The target is large ribosomal subunit protein uL30 from Anaeromyxobacter.

Target sequence: MAAIQVKLVRGLAGCPAAHRTIVAGLGLKKRDSTKILPDTPQTMGMIAKVSYLVEWERVDQPAPEGRKARKAKAAARQG

Starting nanobody, numbered sequentially along the chain: EVQLLESGGGEVQPGGSLRLSCAASGFTFSIYDMSWYRQAPGKQREWVSTINRRGAALYAESVKGRFTISRDNAKNTLYLQMSSLRAEDTAVYYCATLLVEERGGILRPKEYWGQGTLVTVKP

A model of the two together, with the target as the first chain:
């Protein structure tokens, strides 16, 4: 039940384009943005490549998931 | 000058264990993420593990559950405990870090690498 909290702590000026793409893929749009992401190989590999741009830590919170999946089923009750 | 000096490599039987060390100097070790990489003969260098300044760790899927990265900030030393070793783990293992250096008013990443230590897992 591990997740990874990631915070963008540096500006992206001067960074290689590949690193800017990785930061965007993590959902981090501007300095001080924070996301809680699932503990997956994809997430870990992305963080490792841009480690100089982020602070990250493991957290005991589940990655966000859709309580809204239940709400979406309620919307379908129109039938 | 940044120096990273690996040690602890050697020959081991399949299923065996080794502990690698990396002595770091020339920078403030305690505030930077540290990584291990490896390069097998004839292959590209691949990422193995990264540890942040607080001790939280990331692992490549191929080593997760078998390798443990750790650090001792008081000794400026990075470790990799390798267990359940396989022939596929045979490689030169490198200690690495990304520092941020200012150039022309812009902060840019600079990679630093050790010389590597050879781990051989006999077939």
């Amino acid at each position: 039940m591990a997740a990874i909290q990631v915070k963008l702590v540096r500006g992206l000026a001067g960074c290689p384009a590949a690193h800017r793409t990785i930061v965007a893929g993590l959902g981090l749009k501007k300095r001080d943005s924070t996301k809680i992401l699932p503990d997956t190989p994809q997430t870990m590999g992305m963080i490792a490549k841009v480690s100089y741009l982020v602070e990250w830590e493991r957290v005991d919170q589940p990655a966000p998931e859709g309580r809204k999946a239940r709400k979406a089923k309620a919307a379908a009750r129109q039938g | 000058e940044v120096q990273l000096l690996e040690s602890g490599g050697g020959e081991v039987q399949p299923g065996g264990s080794l502990r690698l060390s990396c002595a770091a100097s020339g920078f403030t070790f305690s505030i930077y993420d540290m990584s291990w990489y490896r390069q097998a003969p004839g292959k590209q260098r691949e990422w193995v593990s990264t540890i942040n300044r607080r001790g939280a760790a990331l692992y490549a899927e191929s080593v997760k559950g078998r390798f443990t990265i750790s650090r001792d900030n008081a000794k400026n030393t990075l470790y990799l405990q390798m267990s359940s070793l396989r022939a596929e783990d045979t490689a030169v293992y490198y200690c690495a870090t990304l520092l941020v250096e200012e150039r022309g008013g812009i902060l840019r990443p600079k990679e630093y690498w050790g010389q590597g230590t050879l781990v051989t897992v006999k077939p």

All structures and binding changes here are computed predictions, not measurements.

## Round 1

Problem: What does Asn52Trp do in the binder's CDR2?

Solution: Predicted affinity decreases. Asn52 lies against target Trp56 and hydrogen-bonds to its backbone, whereas the mutant has no reliable placement. Tryptophan probably cannot reproduce this compact polar fit.

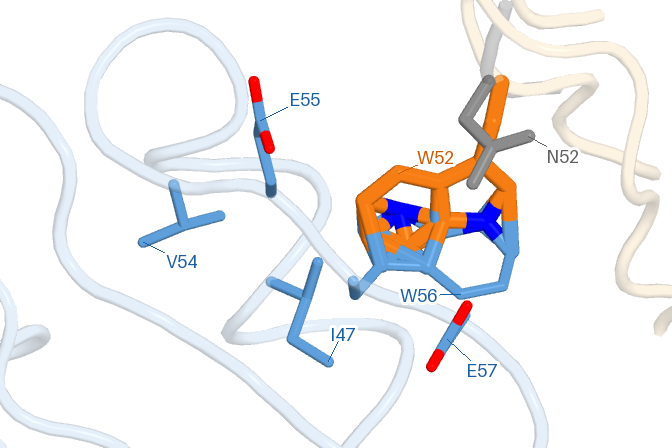
Asn52Trp near target Trp56, with the old side chain gray, the new one orange and target residues blue. Throughout, dashed lines are the polar contacts of just the one model drawn; a bond that most other predictions lack is treated as absent in the text.

## Round 2

Problem: How does Ala57Gln, also in CDR2, fare?

Solution: Predicted affinity hardly moves. Alanine's backbone hydrogen bond to target Arg58 gives way to glancing contacts with target Trp56 and Arg58. The starting sequence remains the working design.

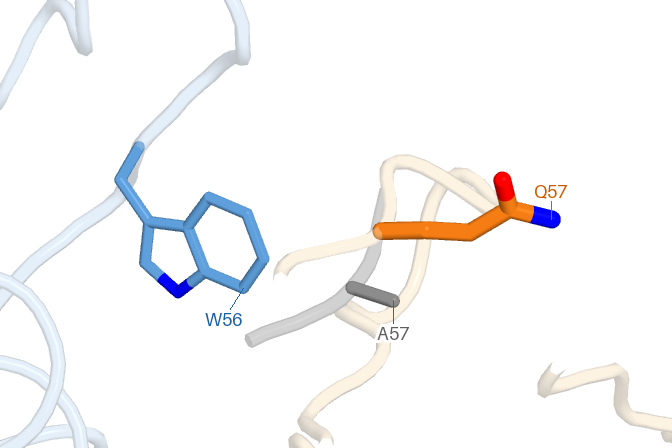
Ala57Gln beside target Trp56.

## Round 3

Problem: What about Ala57Phe?

Solution: Predicted affinity increases, and Phe57 joins the working design. It keeps the backbone bond to target Arg58 and adds packing against that residue, plausibly because a flat ring suits arginine's long side chain. Binder Leu107 also gains contacts with target Gly14 and Cys15, though some packing on target Ile47 and Ala48 disappears.

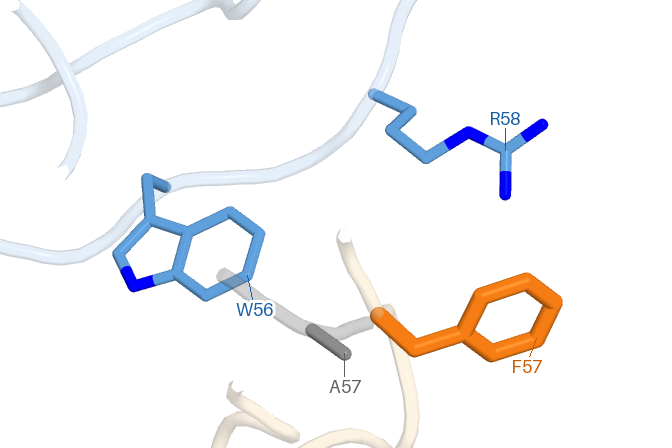
Ala57Phe with target Trp56 and Arg58.

## Round 4

Problem: What follows from Arg54His + Leu107Ile, in CDR2 and CDR3?

Solution: Predicted affinity decreases sharply. His54 loses arginine's salt bridge to target Glu55. Leu107 has a backbone bond to target Gly14 and rests against Gly14, Cys15 and Tyr52, but Ile107 only grazes the loop around Gly14. Either mutation could be responsible.

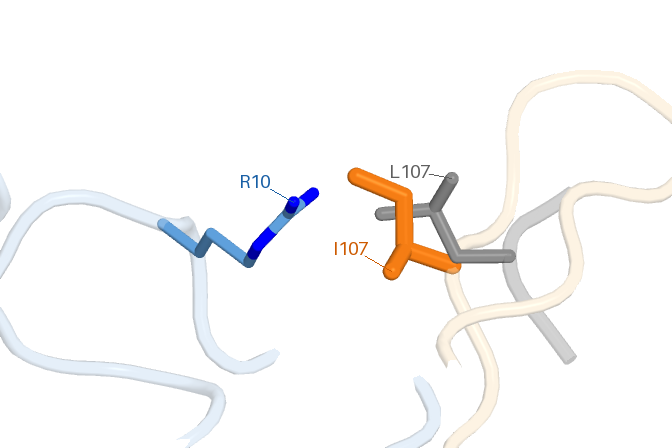
Leu107Ile near target Arg10, with the old binder laid onto the new pose.

## Round 5

Problem: Does shortening a CDR3 side chain with Leu98Val matter?

Solution: It increases predicted affinity, so Val98 is carried forward. Both residues contact target Tyr52. Binder Trp47 and Leu58 gain packing on the target helix at Gly45, Ile47 and Ala48, while a few contacts elsewhere lapse. The smaller side chain may let the binder settle against that helix.

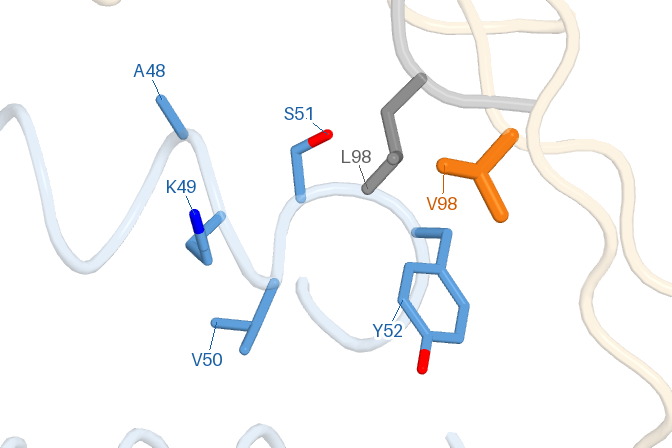
Leu98Val beside target Ala48 through Tyr52.

## Round 6

Problem: What happens with Phe57Leu in CDR2?

Solution: Predicted affinity is about level. Both residues make the backbone bond to target Arg58, suggesting that the ring is dispensable in this setting. The working design keeps Phe57.

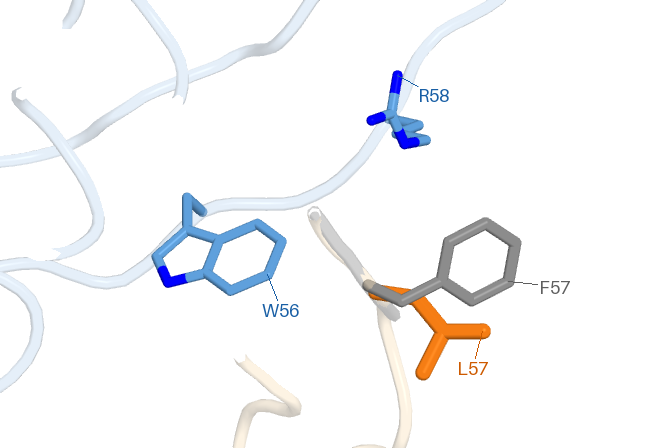
Phe57Leu with target Trp56 and Arg58.

## Round 7

Problem: How does CDR2 respond to Arg53Trp + Arg54Ser?

Solution: There is a large decrease in predicted affinity. The arginines only brush target Glu55 and Glu57; afterward, Trp53 lies against target Lys73 and Arg77, and Ser54 has no stable partner. Losing two positive charges near an acidic strand may hurt, but the mutations' effects cannot be separated.

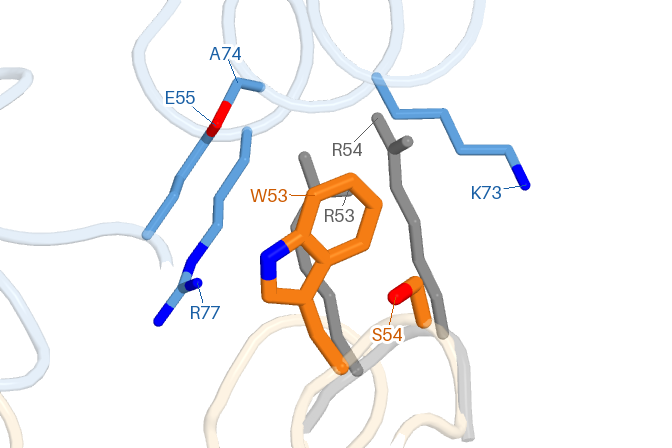
Arg53Trp + Arg54Ser with target Glu55, Lys73 and Arg77, the old binder overlaid on the new pose.

## Round 8

Problem: What does Asn52Arg + Leu107Val do across CDR2 and CDR3?

Solution: Predicted affinity decreases steeply, and no dependable pose emerges. The original residues hydrogen-bond to the target backbone at Trp56 and Ala13, respectively. Round 1 casts suspicion on replacing Asn52, although the shorter Val107 may contribute.

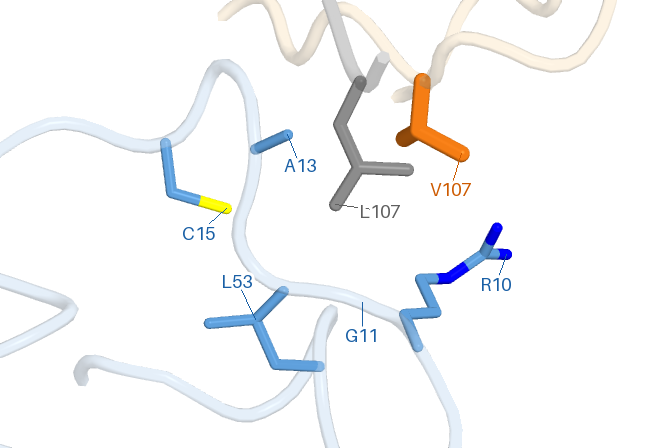
Leu107Val near target Arg10, Ala13 and Cys15, with the variant laid onto the earlier design's pose.

## Round 9

Problem: What comes of Ile106Trp in CDR3?

Solution: Predicted affinity is essentially unchanged, and Ile106 stays. Isoleucine touches target Ala13, and tryptophan reaches Gly14 as well. These tiny residues probably offer a large ring little extra surface.

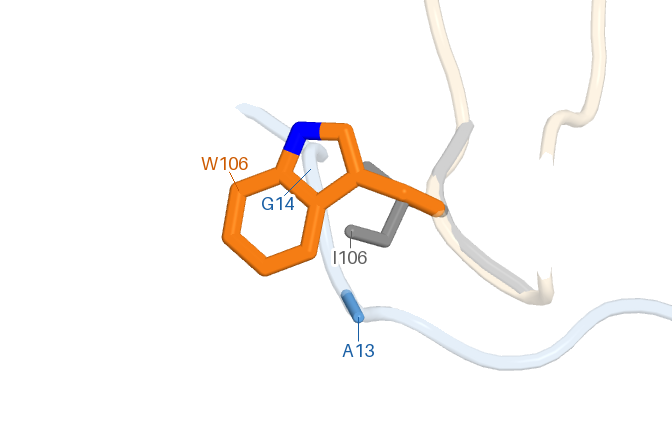
Ile106Trp beside target Ala13 and Gly14.

## Round 10

Problem: How does Leu107Tyr, one position along, compare?

Solution: Predicted affinity decreases greatly. Leucine nestles against target Arg10 and Cys15 and shares a backbone hydrogen bond with Ala13. Tyrosine merely skims this loop, perhaps because its bulk holds the backbones apart.

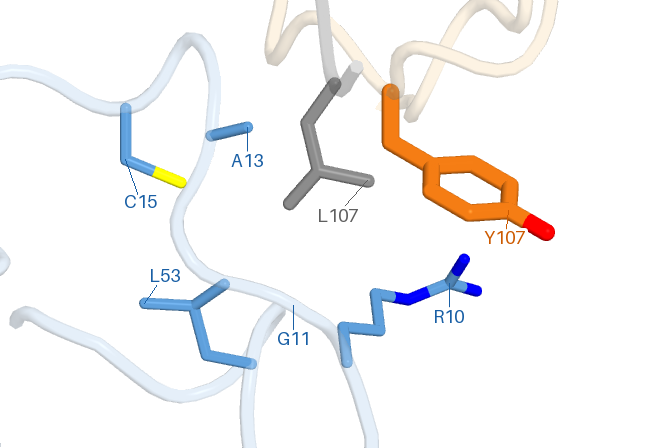
Leu107Tyr among target Arg10, Ala13 and Cys15.

## Round 11

Problem: What is the effect of Val100Tyr in CDR3?

Solution: A large decrease in predicted affinity follows. Either residue contacts target Arg10 and Tyr52, but with tyrosine, binder Ile106 and Leu107 lose their hold on target Ala13, and Leu107 also leaves Arg10. The ring seems to displace its CDR3 neighbors.

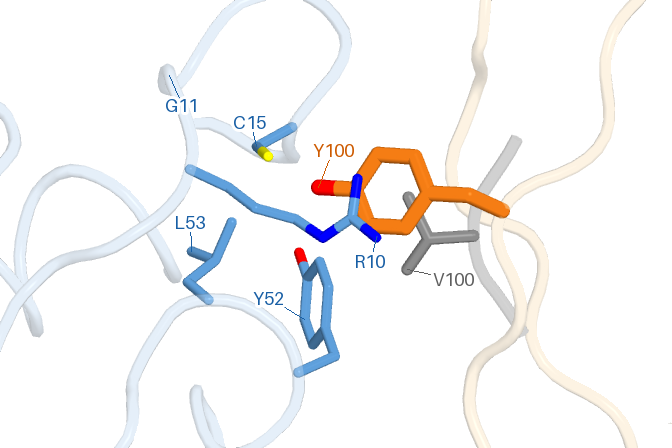
Val100Tyr with target Arg10 and Tyr52.

## Round 12

Problem: Does Asp33Tyr in CDR1 make a difference?

Solution: Predicted affinity holds roughly steady, so Asp33 remains. Tyrosine keeps the contact with target Ser51 and trades a hydrogen bond to target Trp56 for packing on Tyr52. The gain and loss may cancel.

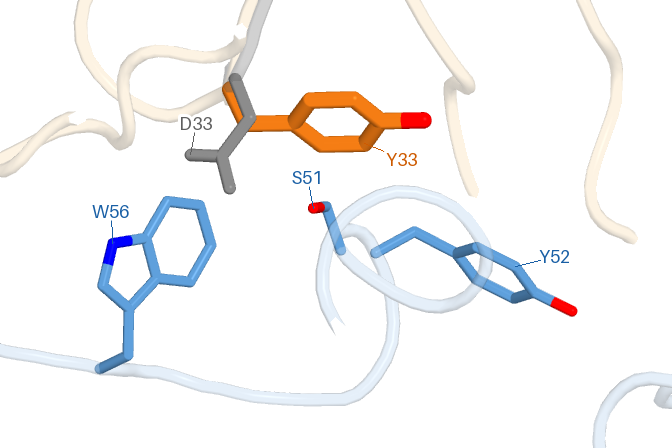
Asp33Tyr near target Ser51, Tyr52 and Trp56.

## Round 13

Problem: What does Thr50Trp bring to CDR2?

Solution: It strongly decreases predicted affinity. Threonine scarcely reaches target Ala48 and Trp56, while tryptophan presses on both, plus Met44 and Ile47. However, binder Trp47 and Ala56 lose packing, suggesting that the added bulk disturbs the surrounding fit.

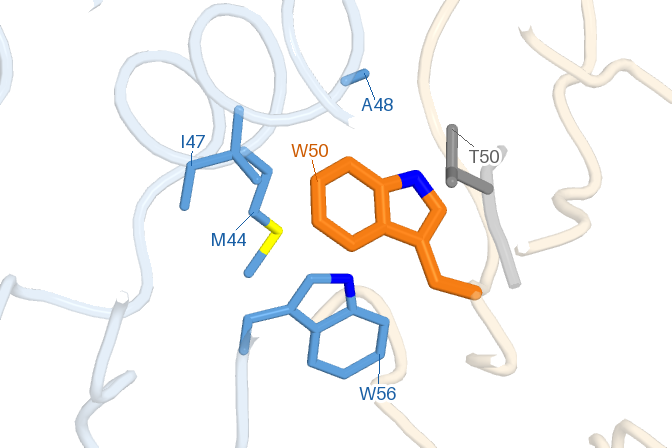
Thr50Trp with target Met44, Ile47, Ala48 and Trp56.

## Round 14

Problem: How does the similarly sized replacement Asn52Asp fare in CDR2?

Solution: Predicted affinity decreases sharply, and the binder cannot be placed with confidence. Asparagine's amide can donate a hydrogen bond to the backbone of target Trp56, whereas aspartate lacks that donor and brings negative charge to an acidic strand. Size alone appears insufficient.

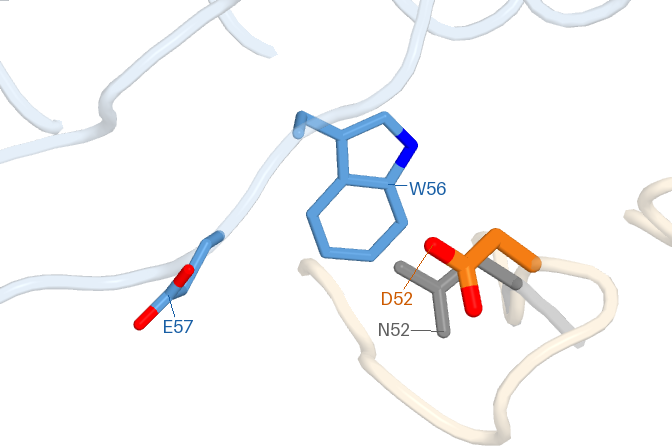
Asn52Asp beside target Trp56 and Glu57.

## Round 15

Problem: What happens with Thr50Phe in CDR2?

Solution: The decrease in predicted affinity is large. Phenylalanine replaces threonine's light touch with packing on target Ile47, Ala48 and Trp56. Meanwhile, binder Trp47 and Leu58 lose helix contacts, and Phe57 loses its bond to target Arg58. As with tryptophan, crowding is a likely cause.

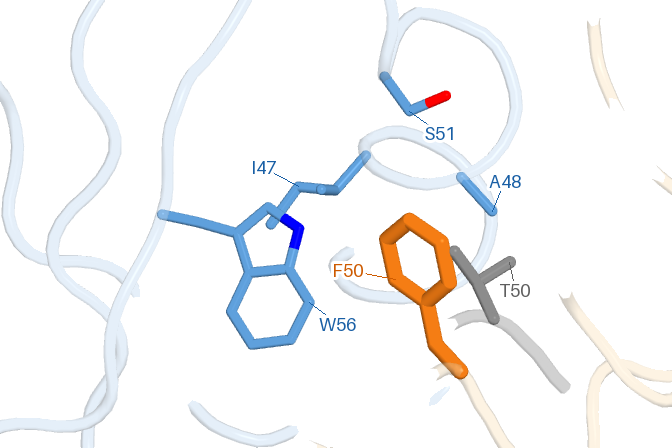
Thr50Phe with target Ile47, Ala48 and Trp56.

## Round 16

Problem: Where does Arg53His + Leu107Tyr, in CDR2 and CDR3, lead?

Solution: Predicted affinity decreases by a wide margin. His53 loses arginine's faint contact with target Glu55, and Tyr107 again gives up leucine's packing and backbone bond to target Ala13. Leu107Tyr is costly alone and could explain this, leaving the histidine's effect unknown.

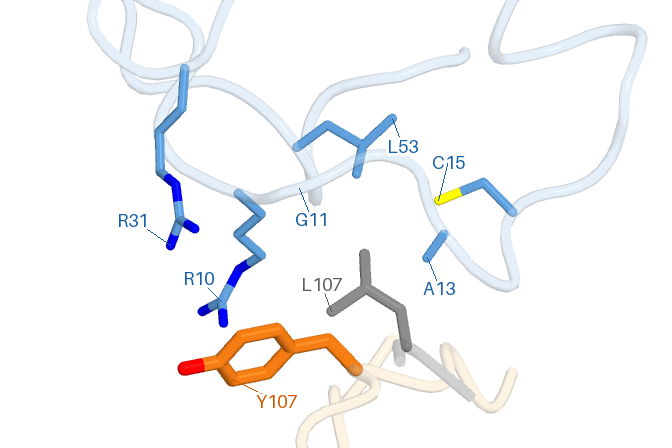
Leu107Tyr near target Arg10, Ala13 and Arg31.

## Round 17

Problem: What results from Asp33Pro + Leu107Ile, in CDR1 and CDR3?

Solution: Predicted affinity increases greatly, and both mutations enter the working design. Pro33 stays against target Ser51 without aspartate's bond to Trp56, a target residue that binder Thr50 now packs against. Ile107 retains the backbone bond to target Ala13 and contact with Cys15, exchanging Arg10 for Gly14.

Proline may stiffen CDR1, but neither mutation can take sole credit. Leu107Ile also features in round 4's decrease, so the accompanying mutation or the background evidently matters.

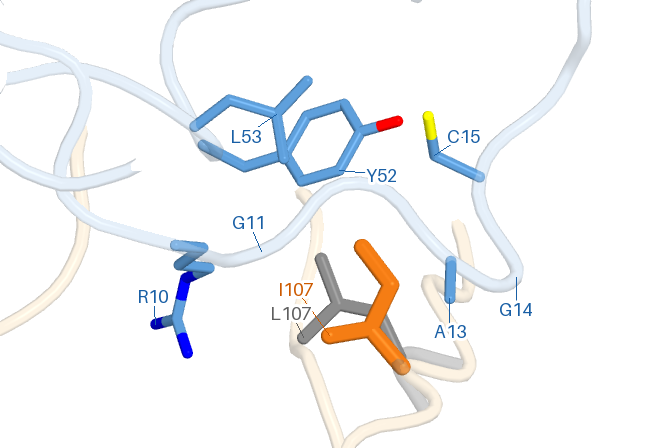
Leu107Ile among target Arg10, Ala13, Gly14 and Cys15.

## What the predictions favor

The best design overall carries Asp33Pro + Ala57Phe + Leu98Val + Leu107Ile, with a confidently modelled interface and far higher predicted affinity than the start.

Final sequence: EVQLLESGGGEVQPGGSLRLSCAASGFTFSIYPMSWYRQAPGKQREWVSTINRRGAFLYAESVKGRFTISRDNAKNTLYLQMSSLRAEDTAVYYCATVLVEERGGIIRPKEYWGQGTLVTVKP

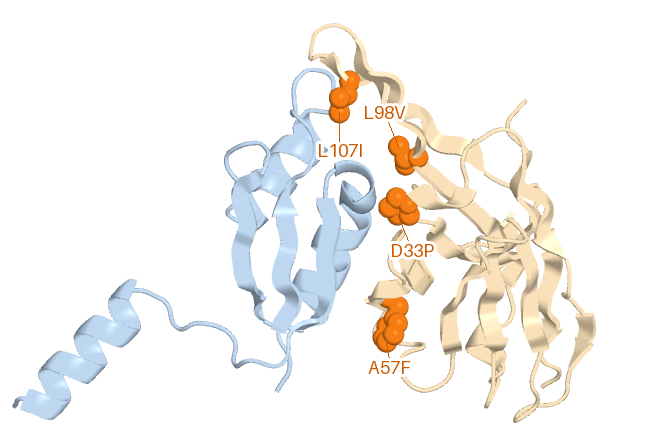
The final complex, with the target pale blue, the binder pale orange and side chains that differ from the start as orange spheres.

Along the target's strand, the predictions favor binder Asn52 bonding to the backbone of target Trp56, with a small Thr50 nearby. Binder position 57 suits phenylalanine or leucine, its backbone bonded to target Arg58.

On the target's helical surface, they favor hydrophobic packing: binder Trp47 and Leu58 against target Met44 and Ala48, and compact Val98, Val100 and Pro109 around target Tyr52. The target loop at Ala13 to Cys15 prefers an aliphatic residue at binder position 107 that preserves the backbone bond. The best predicted combination pairs isoleucine there with binder Pro33 against target Ser51.

The predictions argue against replacing Asn52 or putting aromatic rings at binder positions 50, 100 and 107, even where a ring adds contacts. Keeping binder Arg53 and Arg54 near the acidic strand also looks prudent, although that evidence comes only from paired mutations.